# Shaping a nanobody interface with Usher syndrome type-1G protein

Usher syndrome type-1G protein is a scaffold protein important for hearing. The site on the segment studied here was a patch of helices and loops where hydrophobic side chains lay among charged, mostly acidic ones.

Target sequence: ETSPLETFLASLHMEDFAALLRQEKIDLEALMLCSDLDLRSISVPLGPREKILGAVRRRRQAMERPPALEDTEL

Starting nanobody: EVQLQESGGGLVQAGGSLRLSCAASGSTISNYNMGWYRQAPGKQREVVAVILFKGRTLYVDSVKGRFTISRDNAKNTVYLQMNSLKPEDTAVYYCNVKLDDFGEEQEWGKGTLVTVSS

Modelled complex:
């Protein structure tokens, strides 16, 4: 069964980083709080850091926009 | 079975400080991630701060520079030092422990109310 963290990383083609984050016990909730410096400190390279942090920003923004802004249908 | 008991909540004026404590019993907490969450009326519970088992601390942006999470393994206790409190920090604060690597098994405290008046 795939954890939320693994699903998030798969959407970015970053599956290879799941083991590193697990070793640090960084689940998806904790990842949402990580800064660039946090990821750098556990040796995530610049390219992957930028992709992960970009996706984190997009996810945070989606959480701040309530679903009620969509039409009542559906 | 781990049990968590928060204390230290109360009424404080904006700009003031409070220190929350979360005493754990039933197991040593040194190998677990611990965290503080809060729930304001009418809102979903949100993470405030996390201390990872290795000691790294993570914070939601709205509290960075004002709140500090810490752990005292000798007392089996986690703290949240809250400085420069604002009315929007008003909430019930809950302590949490993650008992597995994926955060699927966890325990919660009963919560402690923090009210920040303007």
């Amino acid at each position: 069964e795939t954890s939320p963290l693994e699903t998030f990383l798969a959407s970015l083609h970053m599956e290879d980083f799941a083991a590193l984050l697990r070793q640090e016990k960084i689940d998806l909730e904790a990842l949402m709080l990580c800064s660039d410096l946090d990821l750098r400190s556990i040796s995530v390279p610049l390219g992957p850091r930028e992709k992960i942090l970009g996706a984190v920003r997009r996810r945070r923004q989606a959480m701040e926009r309530p679903p009620a802004l969509e039409d009542t249908e559906l | 079975e781990v049990q968590l008991q928060e204390s230290g909540g109360g009424l404080v004026q904006a700009g003031g400080s409070l220190r929350l404590s979360c005493a754990a019993s039933g197991s040593t907490i040194s190998n677990y991630n611990m965290g503080w969450y809060r729930q304001a009326p009418g809102k979903q519970r949100e993470v405030v701060a996390v201390i990872l088992f290795k000691g790294r601390t993570l914070y939601v942006d709205s509290v960075k520079g004002r709140f500090t999470i810490s752990r005292d393994n000798a007392k089996n206790t986690v703290y949240l030092q809250m400085n420069s409190l604002k009315p929007e920090d008003t909430a019930v604060y809950y302590c949490n422990v993650k008992l597995d690597d994926f955060g699927e098994e966890q325990e919660w405290g009963k919560g402690t109310l923090v009210t920040v008046s303007s």

Residues are numbered sequentially along each chain, not by an antibody convention. Nothing here was measured; every structure and outcome was predicted. Each candidate was made from the best design so far.

## CDR2 and the hydrophobic patch

The first candidate, L58Y, was predicted to weaken binding greatly. The binder's Leu58 had rested against target Ala30, Leu33, Cys34 and Asp38. With tyrosine, no reliable complex emerged, suggesting that the larger ring fitted this patch poorly.

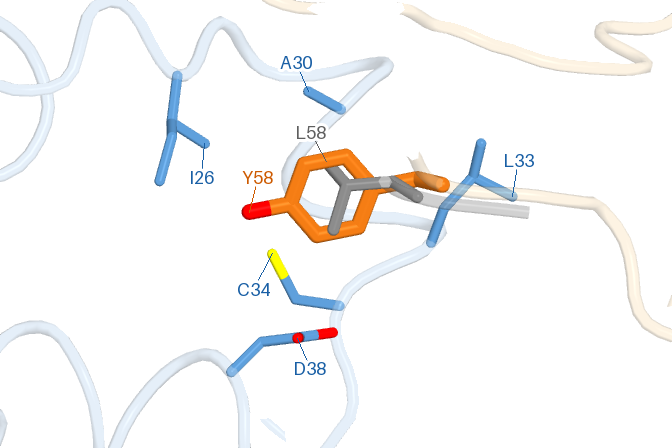
L58Y near target Ala30, Leu33 and Cys34, with the old side chain gray, the new orange and target residues blue. These views use one predicted model apiece and draw its polar contacts as dashes; some don't hold up in repeat predictions, and the text doesn't count them.

Pairing L58Y with Y59F was also expected to reduce affinity sharply. The binder's Tyr59 had only grazed target Leu33, and removing its hydroxyl did not restore a credible binding mode.

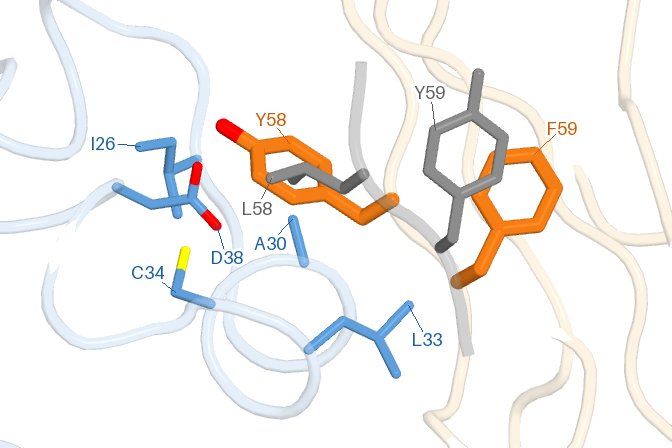
L58Y and Y59F beside target Leu33 and Cys34.

For N33W with F53Y, the prediction was much weaker binding. The binder's Asn33 had hydrogen-bonded to the backbone of target Lys25, while its Phe53 lay against Glu24 and Lys25. The candidate could not be placed confidently; tryptophan may have been too bulky, but neither substitution was tested alone.

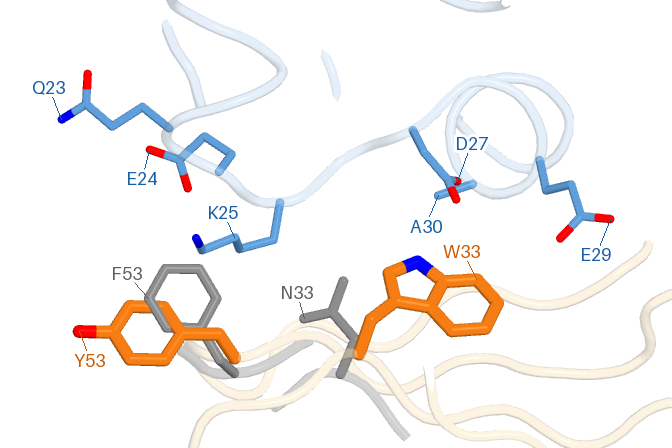
N33W and F53Y near target Glu24 and Lys25.

L52I with R56F was expected to reduce affinity. The binder's Leu52 had nestled against target Ile26, which isoleucine only brushed. Its Arg56 had formed a salt bridge with target Asp38 and a hydrogen bond to Ser41, whereas phenylalanine merely leaned on Asp38 without complementing the charge.

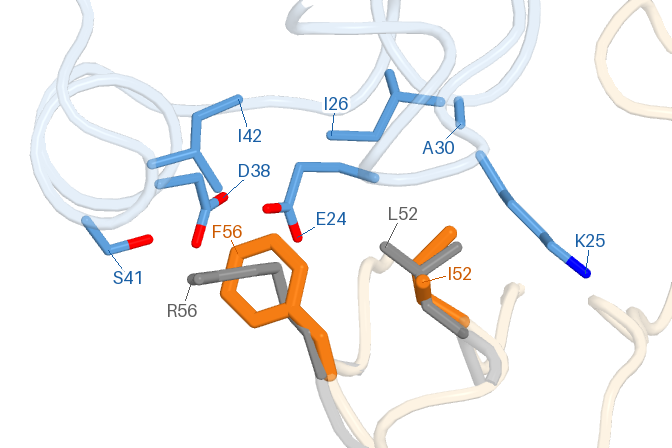
L52I and R56F with target Ile26, Asp38 and Ser41.

Together, L58M and Y59K were predicted to weaken binding substantially. Methionine kept the hydrophobic contacts but lost target Asp38, and lysine found no steady partner. The binder's Phe102 gained contacts with target Leu5 and Glu6, so the contacts did not readily explain so large a loss.

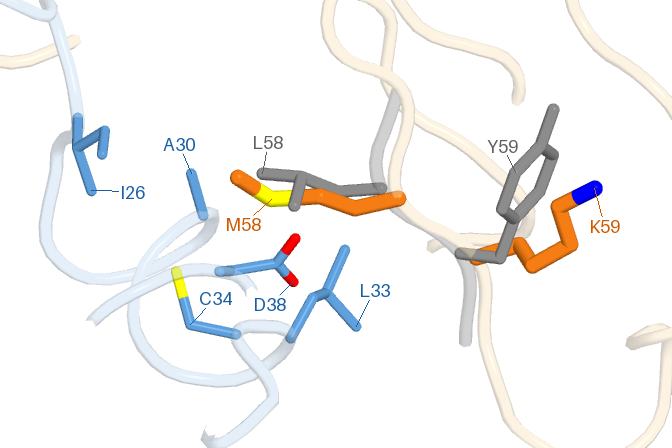
L58M and Y59K near target Ala30, Leu33 and Asp38.

## Polar contacts and their neighbors

R56K with F102S left predicted affinity about the same and was not adopted. Lysine preserved the bonds to target Asp38 and Ser41, suggesting that either positive side chain could serve. In CDR3, Phe102 had lain against target Ser3 and Arg22, whereas serine only skimmed Ser3 and Asp27.

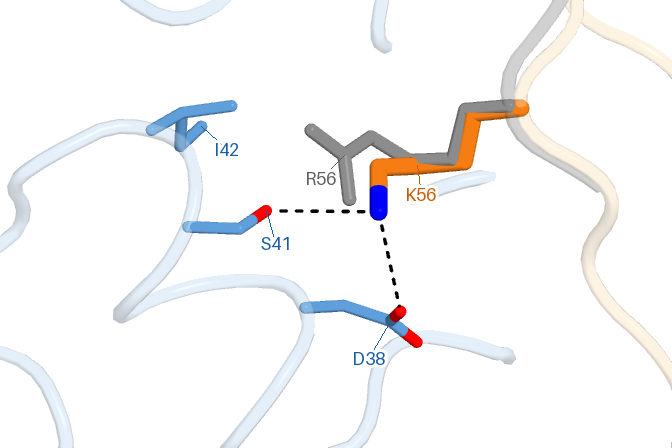
R56K beside target Asp38, Ser41 and Ile42.

L52D was expected to reduce affinity severely. Leucine had offered target Ile26 a nonpolar partner, and aspartate yielded no dependable complex. A carboxylate was probably costly beside that hydrophobic residue and the target's acidic Glu24.

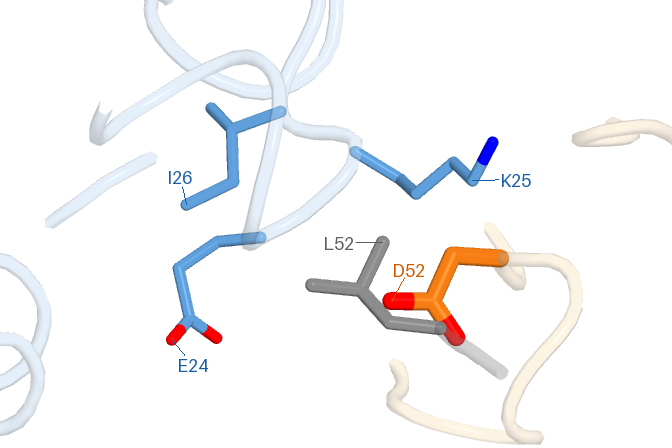
L52D near target Glu24, Lys25 and Ile26.

F102N was predicted to strengthen binding and was carried forward. The ring's packing against target Ser3 and Arg22 gave way to faint contacts with Ser3 and Asp27. A small amide may have suited these polar surroundings better, although the contacts alone did not explain the gain.

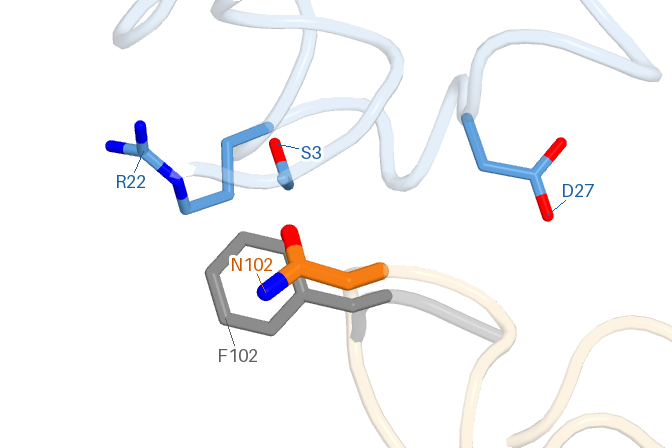
F102N near target Ser3, Arg22 and Asp27.

Combining K54V with L58A was predicted to weaken binding greatly, and no trustworthy complex resulted. Valine could not reproduce the salt bridge from binder Lys54 to target Glu24, while alanine offered much less surface to the hydrophobic patch.

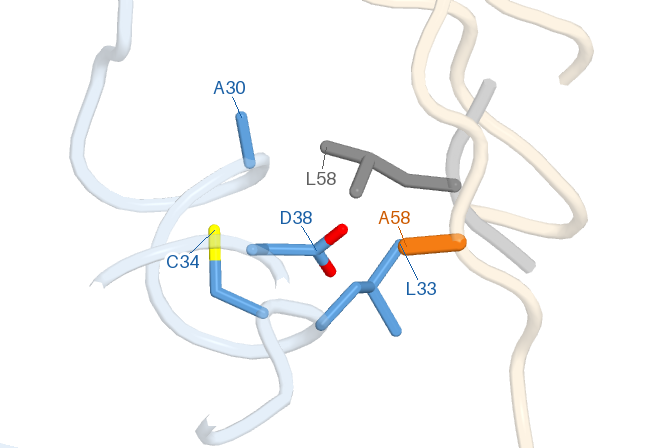
L58A beside target Ala30, Leu33, Cys34 and Asp38.

N33L with V50I was expected to reduce affinity markedly. At binder position 50, isoleucine kept valine's contact with target Leu33 and added Ala30. At position 33, leucine lost the hydrogen bond to the target's Lys25 backbone, the likelier cause, since a hydrocarbon side chain cannot replace that bond.

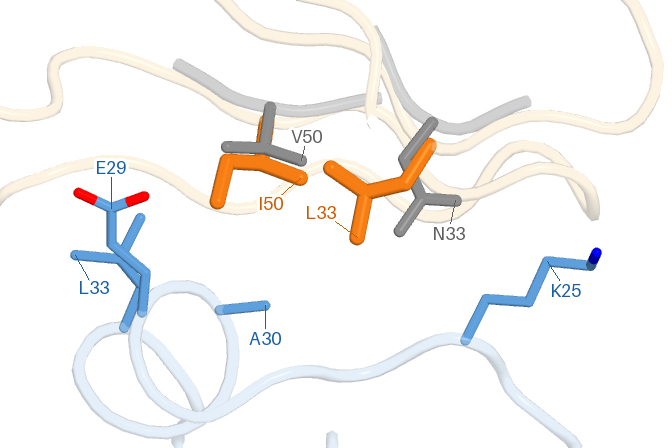
N33L and V50I with target Lys25, Ala30 and Leu33.

With F53H, binding was predicted to weaken. Phenylalanine had covered target Glu24 and Lys25, but the smaller, more polar histidine retained only Lys25. Reduced packing may have contributed, though it need not have been decisive.

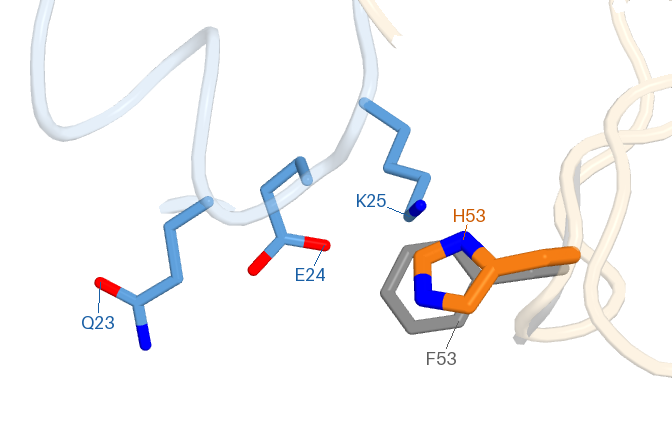
F53H near target Gln23, Glu24 and Lys25.

The candidate carrying F53Y and L58P was expected to lose much affinity. Both original residues had packed against the target, and the new complex was too uncertain to interpret. Proline may have distorted the binder's backbone as well as removing leucine's contacts.

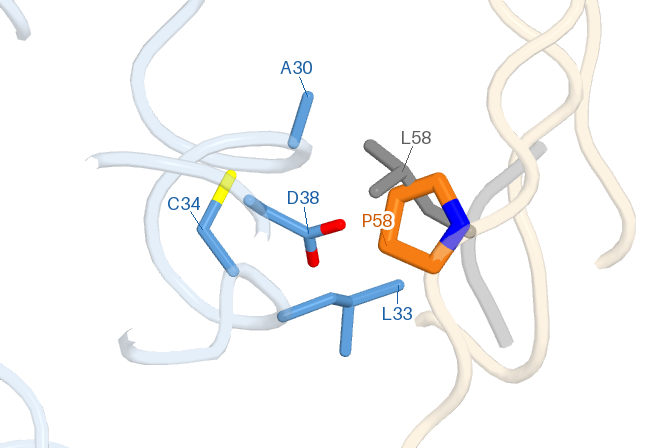
L58P beside target Ala30, Leu33 and Cys34.

## CDR3 and the region around target Glu29

Y59T with K98Y was predicted to weaken binding sharply, leaving no convincing bound arrangement. The binder's Tyr59 had been marginal to the interface, whereas its Lys98 had formed a salt bridge with target Glu29. Losing that charge pair was the more plausible cause.

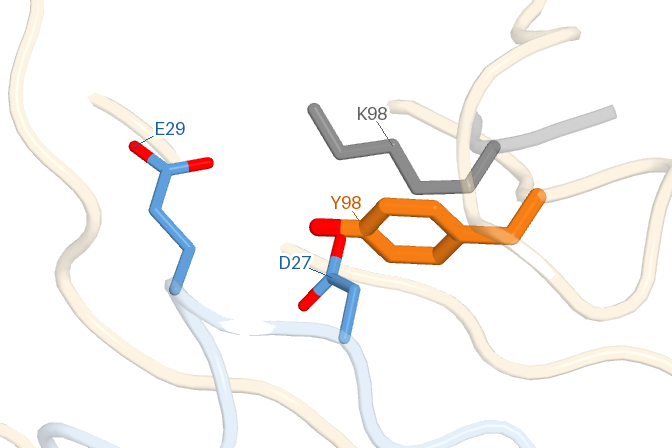
K98Y near target Asp27 and Glu29.

F53G with G103E was expected to enhance affinity, and both joined F102N in the best design so far. The binder's Gly53 scarcely reached the target, but its Leu52 gained packing against target Lys25, and its Lys54 against Glu24 and Lys25. Removing the ring, unlike exchanging it for histidine, perhaps let these neighbors settle closer.

At binder position 103, glycine had only grazed target Asp27. Glutamate pressed against it, despite their like charges, and hydrogen-bonded to the backbone of target Glu29. Neither substitution could be credited alone.

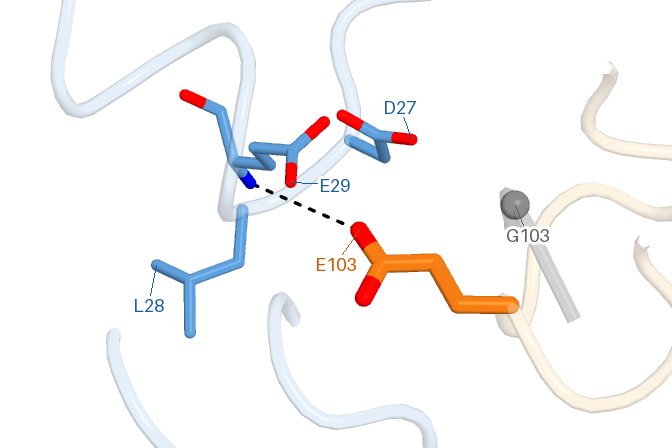
G103E beside target Asp27, Leu28 and Glu29.

## The central contacts and the CDR3 rim

On its own, L58A was predicted to weaken binding. Leucine had spanned target Ala30, Leu33 and Cys34, while alanine reached only Leu33. Given the earlier tyrosine result, this patch appeared to favor a nonpolar side chain of leucine's size and shape.

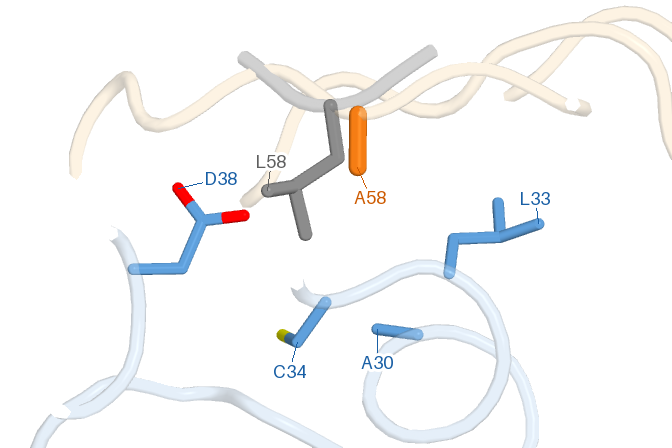
L58A with target Ala30, Leu33 and Cys34.

N33H with Y59F was expected to reduce affinity greatly. Phenylalanine brushed target Leu33 just as tyrosine had, but histidine lost the hydrogen bond to the target's Lys25 backbone. Elsewhere, binder Lys98 gained a salt bridge with target Asp27, and binder Asn102 lost the packing it had by then made against target Ser3. The pattern again suggested that the binder's Asn33 mattered.

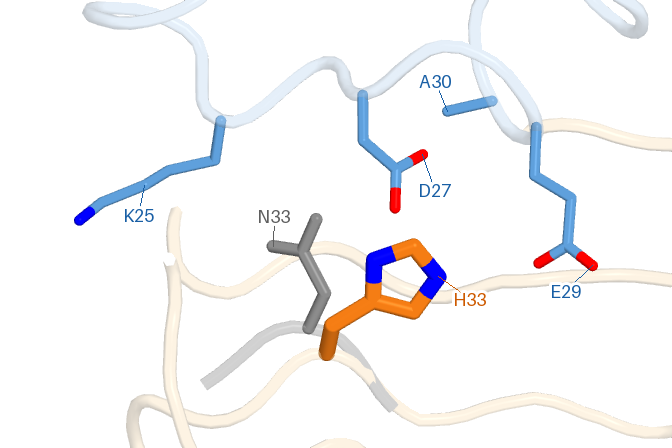
N33H near target Lys25, Asp27, Glu29 and Ala30.

For L52V with R56S, far weaker binding was predicted. Valine lost leucine's packing against target Lys25 and Ile26, and serine kept neither bond to target Asp38 and Ser41. The binder's Lys54 also lost packing against target Glu24 and Lys25. A regained contact between binder Leu58 and target Asp38 apparently could not compensate.

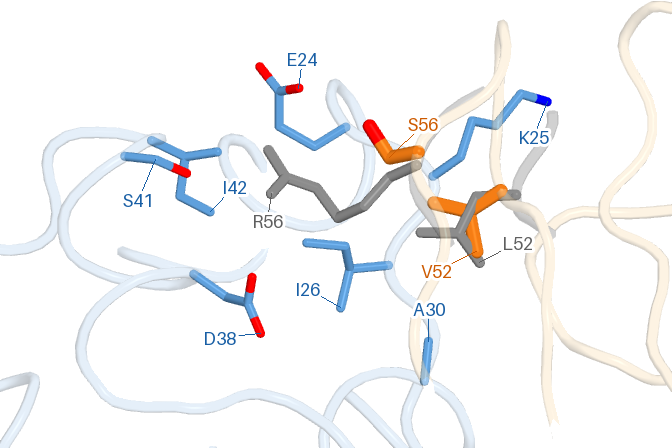
L52V and R56S with target Lys25, Ile26, Asp38 and Ser41.

N102Y with E103G was expected to leave affinity essentially unchanged and was not retained. Tyrosine lay against target Ser3 as asparagine had, while glycine gave up the contacts with target Asp27 and Glu29. The binder's Glu103 may therefore have been dispensable, unless tyrosine offset its loss.

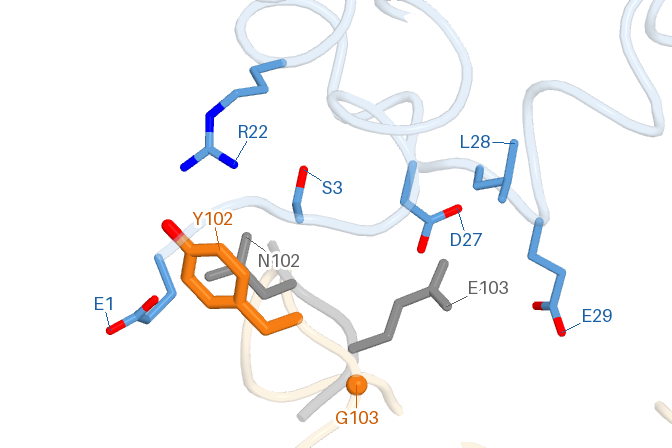
N102Y and E103G near target Ser3, Asp27 and Glu29.

## The interface as a whole

The best design overall carried F53G, F102N and G103E. Its interface was modelled confidently, and it was predicted to bind more strongly than the starting nanobody.

Final sequence: EVQLQESGGGLVQAGGSLRLSCAASGSTISNYNMGWYRQAPGKQREVVAVILGKGRTLYVDSVKGRFTISRDNAKNTVYLQMNSLKPEDTAVYYCNVKLDDNEEEQEWGKGTLVTVSS

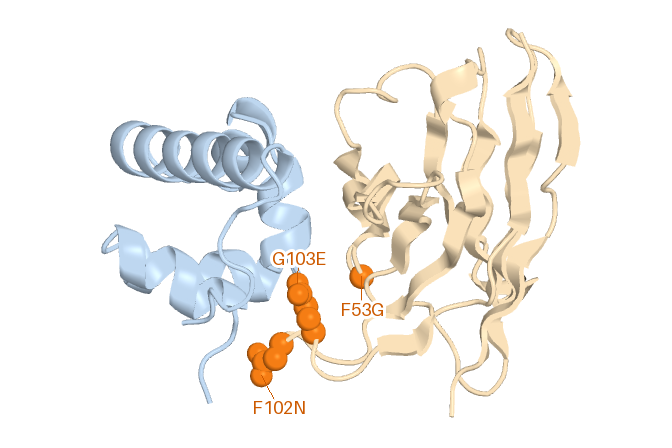
The final complex, with the target pale blue, the binder pale orange and side chains that differ from the start as orange spheres.

The predictions favored leucines at binder positions 52 and 58, the first against target Lys25 and Ile26, the second across Ala30, Leu33 and Cys34. Around them, they favored positive side chains at binder positions 54, 56 and 98, paired with target Glu24, Asp38 and Glu29, and a compact hydrogen-bonding asparagine at position 33. Evidence for these polar positions came only from paired substitutions. The binder's Tyr37, Val47 and Asp101 also contacted the target but were never varied.

Binder positions 53, 102 and 103 allowed more freedom, with the predictions favoring asparagine at 102 and glycine at 53 alongside glutamate at 103. They argued against enlarging or truncating Leu58, placing a negative charge at position 52, or giving up the salt bridges and the hydrogen bond to the target's Lys25 backbone.